Client: The target is the bacterial ribonuclease VapC: MLDTNTVSDLLKGGATVARLQMSPVADVCISAVTEGELLFWLAKRPGATRLHAAVREFLRHVESVPWDSDAAASYGTLRASMTSSGKVLGALDMMIAAHALAIGLTLVTHDQAFSMVPGLLLDDWN

The starting minibinder is: NPNLVKGMSARERADELSAYIFGYMALENGYTKEELLERARKYAPNIPDSQILEMYERVKREEQ

Folding the sequences together gives this model.
Amino acid sequence: MLDTNTVSDLLKGGATVARLQMSPVADVCISAVTEGELLFWLAKRPGATRLHAAVREFLRHVESVPWDSDAAASYGTLRASMTSSGKVLGALDMMIAAHALAIGLTLVTHDQAFSMVPGLLLDDWN
Amino acid sequence: NPNLVKGMSARERADELSAYIFGYMALENGYTKEELLERARKYAPNIPDSQILEMYERVKREEQ
Repeated sequence: MLDTNTVSDLLKGGATVARLQMSPVADVCISAVTEGELLFWLAKRPGATRLHAAVREFLRHVESVPWDSDAAASYGTLRASMTSSGKVLGALDMMIAAHALAIGLTLVTHDQAFSMVPGLLLDDWN
Repeated sequence: NPNLVKGMSARERADELSAYIFGYMALENGYTKEELLERARKYAPNIPDSQILEMYERVKREEQ
């Protein structure tokens, strides 16, 4: 499961494409939460025509997995656990982490804050 | 997902996306076809040159 920053790096090409080629195909997806962040990125840059085309083509080839009731159950458990231990993660990042846990996928990210999440498998394509 | 390319496996979609990205970056950086193929062979050696070139021509056409 790729986060927003990993998708941005992928669209820049180079070594990140090599990691895409080597990854298990099940890990090559995004949360619908990440799709929303990508679409927000486009909405901030209405004149970036080439970027819009690149993100649309990405979304034609990479599954956006719905954030469903299983993700919500995972989120409730994760939020309670992190609150009890005094750990802080941004709300959207916590939703993405809970989604990866619910499906049993590795989260691909550069953000070390995700290391706070118990049982979350992490990779970094940099 | 209604936007997802039909009739392709997840691996085939990843390969097509990789080819798209190489073509997109070639236009951004002004790469020659030779430079495009050199980069594609370095980072995605399992994708045939013909697939890279066909996607590059598609990307270039769509930018018009």

Consultant: All structures and effects on binding discussed here are computed predictions, not measurements.

Client: In the first round, what comes of changing the binder's glutamate 16 to aspartate, serine 18 to asparagine and glutamate 63 to aspartate?

Consultant: The modelled interface deteriorates sharply. On the binder's first helix, positions 16 and 18 still hydrogen-bond to target His61 and Gln21, respectively, and on its third, position 63 keeps a salt bridge with target Arg50. These contacts don't explain the drop. The starting design remains the baseline, which only an improvement replaces.

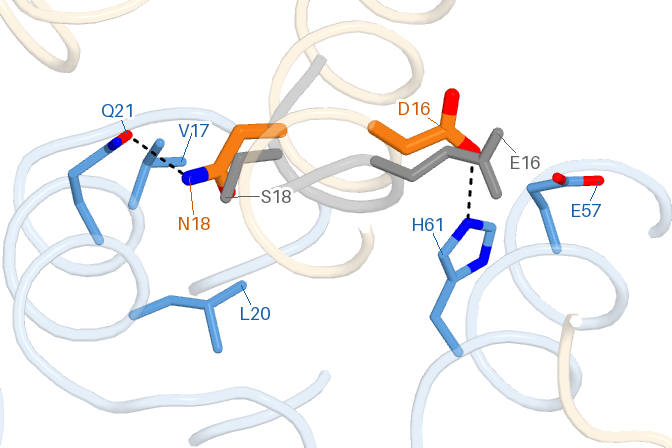
Serine 18 to asparagine and glutamate 16 to aspartate, with old side chains gray, new ones orange, and target residues including Gln21 and His61 blue. These views use one predicted model apiece and draw its polar contacts as dashes; some don't hold up in repeat predictions, and the text doesn't count them.

Client: What about glutamate 16 to glutamine with isoleucine 21 to leucine?

Consultant: This pair is predicted to impair binding. Gln16 removes a repulsion with target Glu57 but gives up the hydrogen bond to target His61, possibly a poor trade. Leu21 stays against target Leu10 and Leu11 and adds Val17.

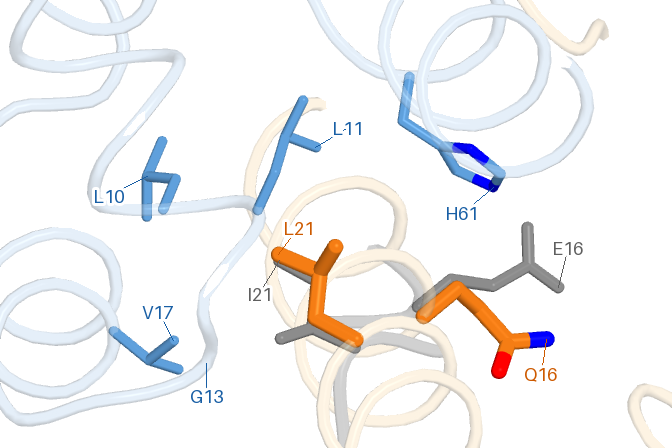
Isoleucine 21 to leucine and glutamate 16 to glutamine, with target Leu10, Leu11, Val17 and His61.

Client: And leucine 27 to tyrosine?

Consultant: The modelled interface improves, so Tyr27 enters the baseline. The effect seems indirect, since the leucine only grazes target Arg50 and the tyrosine has no lasting target contact. Elsewhere, binder Ile21 meets target Val17, and binder Ile47 meets target Gln21. Binder Glu16 loses both its repulsion with target Glu57 and its hydrogen bond to target His61.

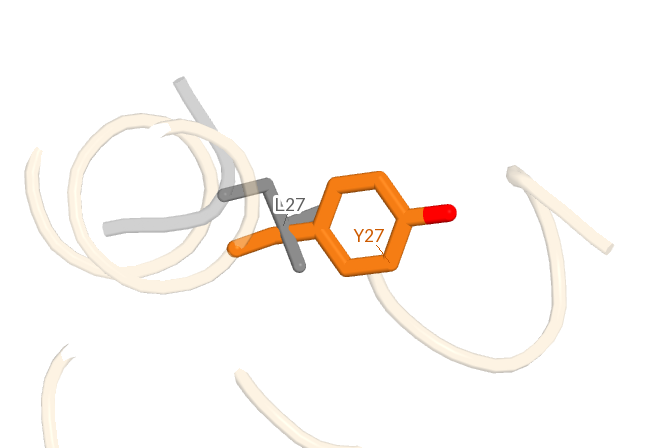
Leucine 27 to tyrosine, with no target residue near enough to show.

Client: How does glutamate 16 to histidine fare?

Consultant: It is predicted to impair binding. Either side chain only brushes target His61, so the local contacts offer no explanation.

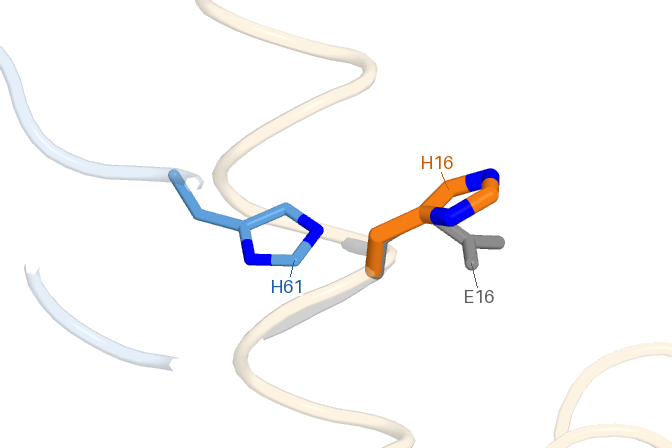
Glutamate 16 to histidine, beside target His61.

Client: Next comes phenylalanine 22 to leucine with isoleucine 47 to valine.

Consultant: Predicted binding improves, and both substitutions carry forward. Leu22 covers target Val17 as the larger ring does, while Val47, in a loop, largely lets go of target Gln21. Binder Asn1, Asn3 and Glu16 gain contact with target Ser64, Leu59 and His61, respectively. Smaller side chains may let the binder settle better, but neither earns the credit alone.

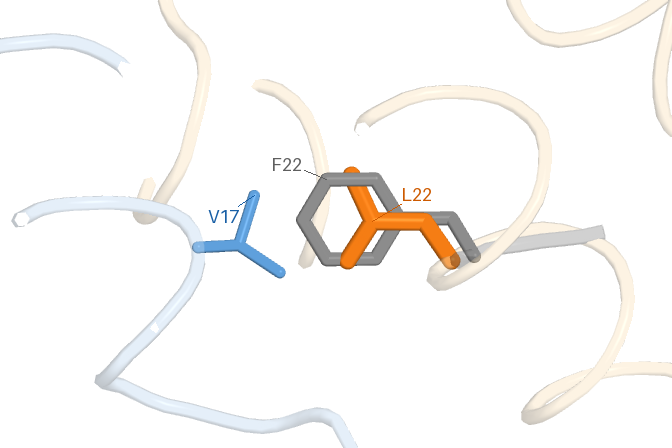
Phenylalanine 22 to leucine, beside target Val17.

Client: What happens with glutamate 16 to glutamine and methionine 25 to glutamine?

Consultant: The modelled interface deteriorates badly. Position 16 stays against target His61. Gln25, on the first helix, keeps methionine's contact with target Gly13 and adds hydrogen bonds to the target backbone at Leu10, Gly13 and Gly14. Those may not repay the cost of taking an amide out of water, and binder Asn1 and Asn3 lose their packing.

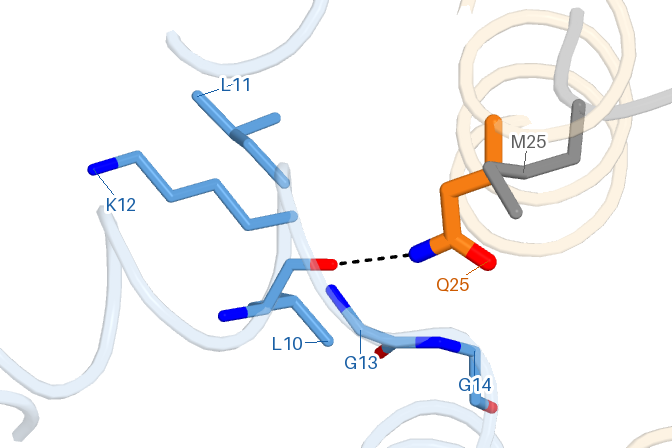
Methionine 25 to glutamine, with target Leu10 through Gly14.

Client: And arginine 11 to isoleucine, leucine 22 to alanine and arginine 58 to lysine?

Consultant: They are predicted to impair binding severely, leaving no reliable placement for the binder. In the baseline, Arg11 hydrogen-bonds to the target backbone at Gln21 and Ser23, Leu22 covers target Val17, and Arg58 forms a salt bridge with target Glu57. Isoleucine's side chain cannot hydrogen-bond and alanine covers less, but the blame cannot be divided.

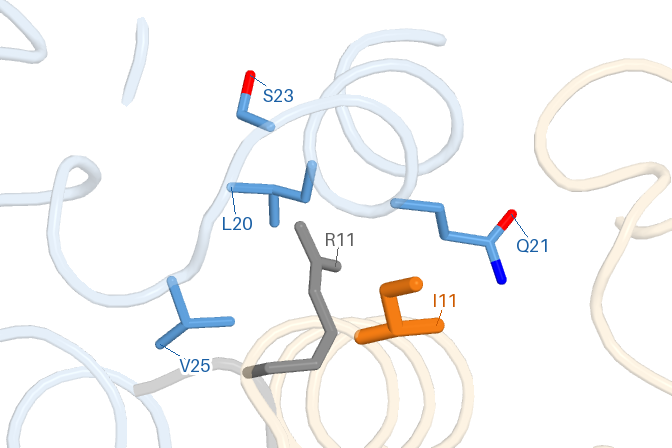
Arginine 11 to isoleucine, with target Gln21, Ser23 and Val25.

Client: What do glutamate 16 to glutamine and isoleucine 21 to leucine do on the present baseline?

Consultant: The modelled interface is essentially unchanged, and the baseline stays. Gln16 keeps contact with target His61, and Leu21 adds target Leu11 to Leu10 and Val17. Binder Glu16 no longer has a hydrogen bond to lose, which may be why the same pair is now tolerated.

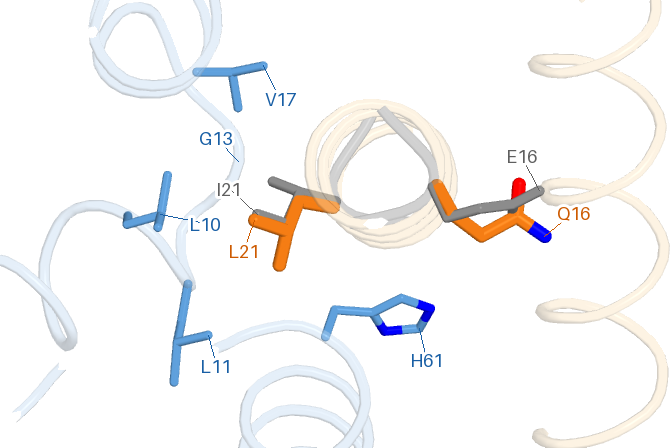
Isoleucine 21 to leucine and glutamate 16 to glutamine, near target Leu10, Leu11, Val17 and His61.

Client: How about leucine 17 to valine with leucine 22 to methionine?

Consultant: Predicted binding is greatly impaired. Binder Leu17, midway along the first helix, rests against target Leu20, Phe58 and His61, and the shorter valine misses Leu20. Met22 still covers target Val17. Valine's reduced reach and poorer fit to a helix are plausible causes, though this round doesn't isolate them.

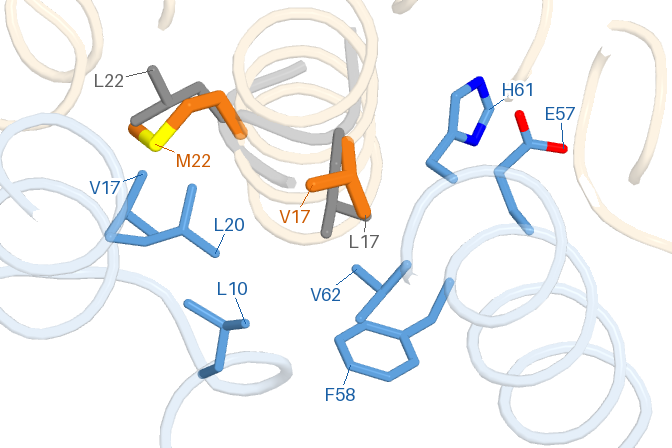
Leucine 17 to valine and leucine 22 to methionine, with target Val17, Leu20, Phe58 and His61.

Client: Then arginine 13 to threonine, alanine 14 to tryptophan and isoleucine 21 to tyrosine?

Consultant: The modelled interface deteriorates steeply. Trp14 reaches target Leu20, Val25, Val28 and Val62, and Tyr21 hydrogen-bonds to the target backbone at Ala54 and Phe58. However, Thr13 loses arginine's bond to the backbone of target His61, and the binder shifts. The two bulky rings may gain their contacts by pushing it out of place.

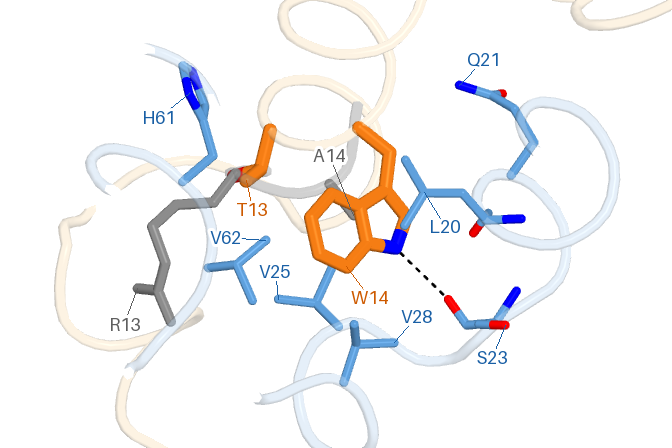
Alanine 14 to tryptophan and arginine 13 to threonine, with target Leu20, Val25, Val28 and His61.

Client: What of serine 18 to threonine, methionine 25 to aspartate and tyrosine 27 to leucine?

Consultant: Together they are predicted to impair binding. Thr18 keeps the hydrogen bond to target Gln21, and position 27 stays clear of the target. Asp25 loses methionine's packing against target Gly13, where a short, charged group may be unsuitable. Undoing the earlier tyrosine substitution could also contribute.

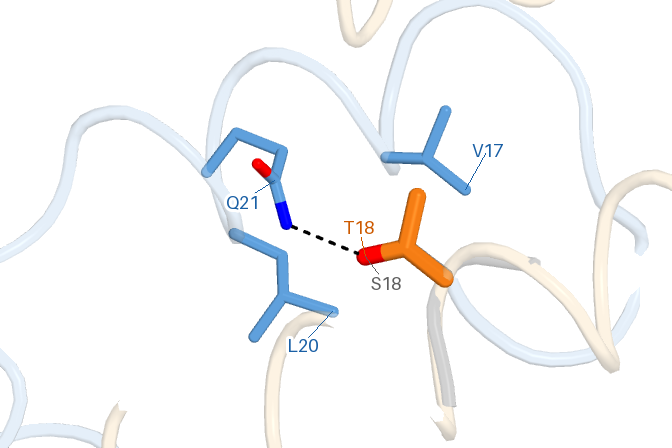
Serine 18 to threonine, with target Val17, Leu20 and Gln21.

Client: And serine 18 to valine with tyrosine 43 to glutamate?

Consultant: A large deterioration of the modelled interface follows. Val18 trades the hydrogen bond to target Gln21 for nonpolar contact. Tyr43, on the binder's second helix, lies across target Gly14, Ala15, Val17 and Ala18, whereas glutamate scarcely engages the target. That patch of small, nonpolar residues probably suits a flat ring better than a charge.

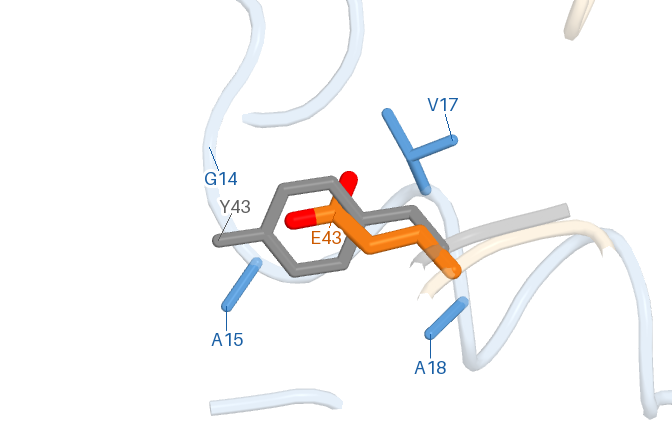
Tyrosine 43 to glutamate, with target Gly14, Ala15, Val17 and Ala18.

Client: The next round has alanine 14 to isoleucine, asparagine 46 to lysine and glutamate 54 to arginine.

Consultant: It is predicted to improve binding, and all three join the baseline. Alanine only skims target Leu20 and Gln21, while Ile14 sits against the hydrophobic cluster of target Leu20, Val25 and Val28. Burying that patch is the likeliest reason. Positions 46 and 54 make no persistent target contact before or after, though their change in charge may matter.

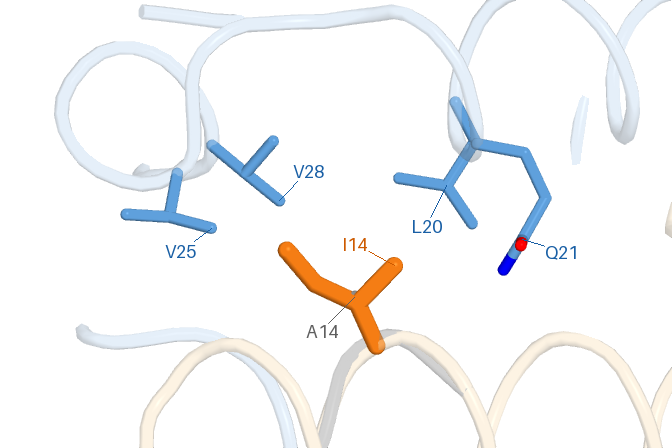
Alanine 14 to isoleucine, with target Leu20, Gln21, Val25 and Val28.

Client: What does leucine 17 to glutamate do?

Consultant: The modelled interface deteriorates drastically, and no dependable binding arrangement emerges. Leucine lies against target Phe58 and His61, so glutamate would presumably have to bury its charge on a largely nonpolar surface. This single substitution ties the loss directly to position 17.

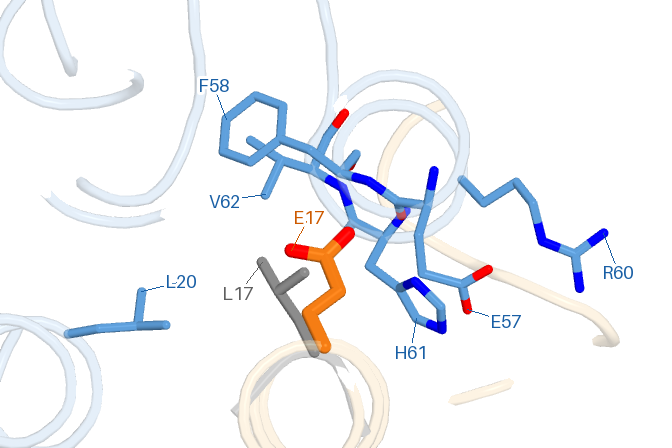
Leucine 17 to glutamate, overlaid on the baseline's pose, with target Leu20, Phe58 and His61.

Client: How about valine 5 to proline, isoleucine 14 to alanine and leucine 22 to phenylalanine?

Consultant: These are predicted to impair binding heavily. Val5, in the binder's opening loop, makes a backbone-to-backbone hydrogen bond with target Arg60. Proline, which has no backbone amide hydrogen, loses that contact. Ala14 gives up the packing on target Leu20, Val25 and Val28, while Phe22 still covers target Val17. Either loss could matter.

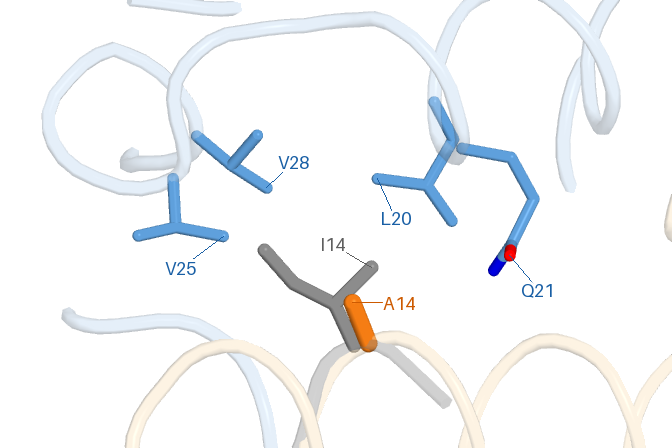
Isoleucine 14 to alanine, with target Leu20, Gln21, Val25 and Val28.

Client: And arginine 13 to proline?

Consultant: The modelled interface deteriorates. Pro13 still touches target His61 but loses the hydrogen bond to its backbone, and binder Leu4 comes away from target His61 and Val62. Proline may also disturb the first helix.

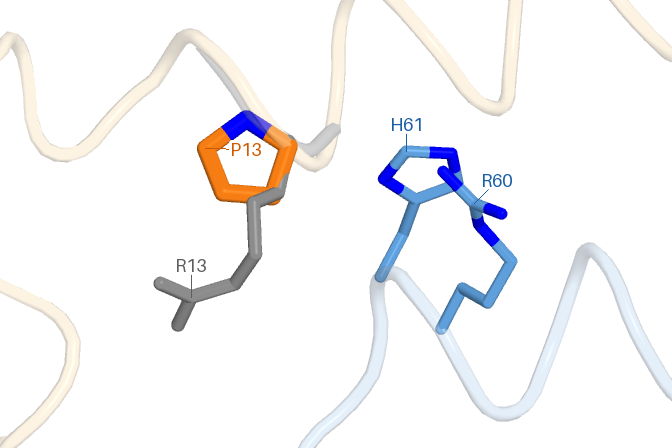
Arginine 13 to proline, beside target Arg60 and His61.

Client: What follows from leucine 17 to alanine, serine 18 to proline and arginine 39 to alanine?

Consultant: Predicted binding is severely impaired. Ala17 no longer reaches target Phe58, and Pro18 loses the hydrogen bond to target Gln21 while probably straining the helix. Binder Arg39 only grazes target Gly14, so losing that contact seems less important.

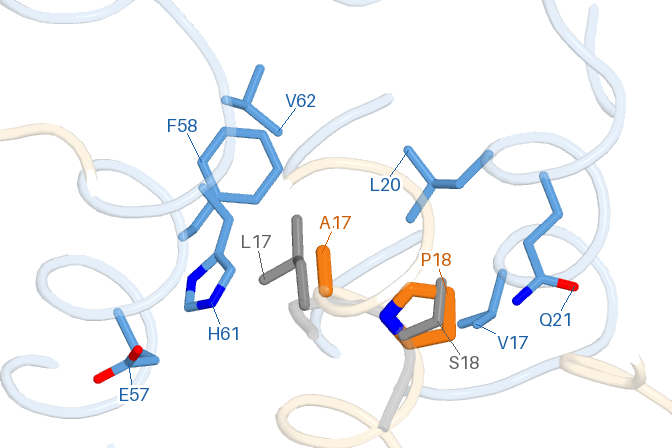
Leucine 17 to alanine and serine 18 to proline, with target Val17, Gln21, Phe58 and His61.

Client: Then glutamate 16 to leucine, alanine 44 to arginine and lysine 46 to arginine?

Consultant: The modelled interface deteriorates greatly. Leu16 loosens the contact with target His61. In the loop after the binder's second helix, Arg44 loses alanine's close fit against target Gln21, although Arg46 gains a hydrogen bond to that residue's backbone. A long, charged side chain may not fit at 44, but that isn't tested separately.

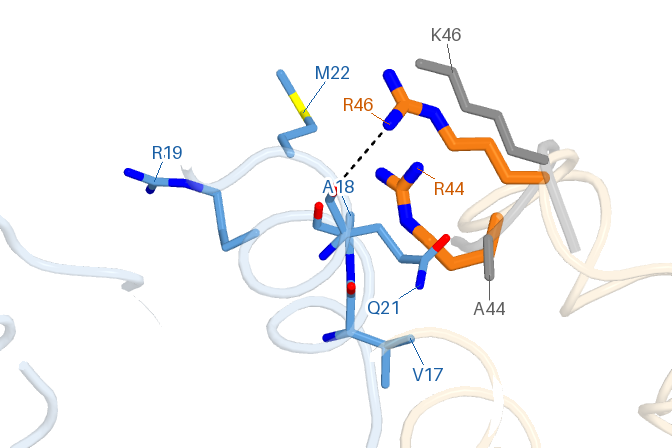
Alanine 44 to arginine and lysine 46 to arginine, with target Ala18, Arg19, Gln21 and Met22.

Client: And asparagine 3 to leucine, arginine 13 to asparagine and leucine 17 to asparagine?

Consultant: This set is predicted to impair binding sharply, and the binder's position becomes uncertain. Binder Asn3 touches the target only lightly, but Arg13 and Leu17 both hold target His61, and Leu17 also covers target Phe58. A polar residue at 17 is a likely cause, in keeping with the glutamate result.

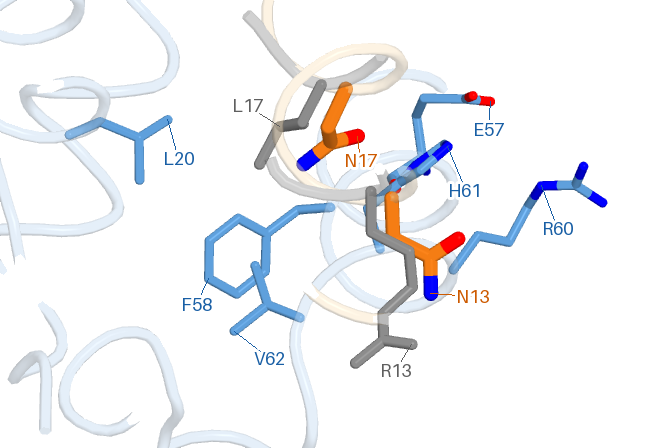
Leucine 17 to asparagine and arginine 13 to asparagine, overlaid on the baseline's pose, with target Phe58, Arg60 and His61.

Client: Which design is best overall?

Consultant: The one carrying Ile14, Leu22, Tyr27, Lys46, Val47 and Arg54. Its interface is modelled with confidence and is much improved over the start.

Its sequence is: NPNLVKGMSARERIDELSAYILGYMAYENGYTKEELLERARKYAPKVPDSQILRMYERVKREEQ

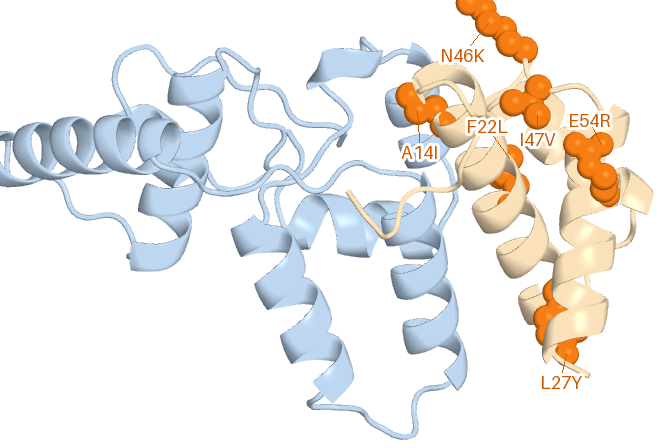
The final complex, with the target pale blue, the binder pale orange and the substituted side chains as orange spheres.

Client: So what does this target want from a binder?

Consultant: The predictions favor a helix with medium-sized hydrophobic side chains: leucine at 17 against target Phe58 and His61, isoleucine at 14 against target Leu20, Val25 and Val28, and aliphatic residues at 21 and 22 over target Leu10, Leu11 and Val17. Beside these, they favor tyrosine at 43 across the target's Gly14 to Ala18 patch, and probably methionine at 25 and a small residue at 44. Tyrosine at 27 helps, apparently indirectly.

Around that core, the best model keeps hydrogen bonds from binder Val5 and Arg13 to the target backbone at Arg60 and His61, and from binder Asp15 and Ser18 to target Gln21. Binder Glu28 and Arg58 form salt bridges with target Arg50 and Glu57.

The predictions argue most directly against glutamate at 17, proline at 13 and histidine at 16. Combined substitutions also caution against small or polar residues at 17, proline at 5 or 18, bulky rings at 14 and 21 together, polar residues at 25, and charges at 43 or 44. Extra contacts alone do not ensure better predicted binding, especially when they come at the expense of existing ones.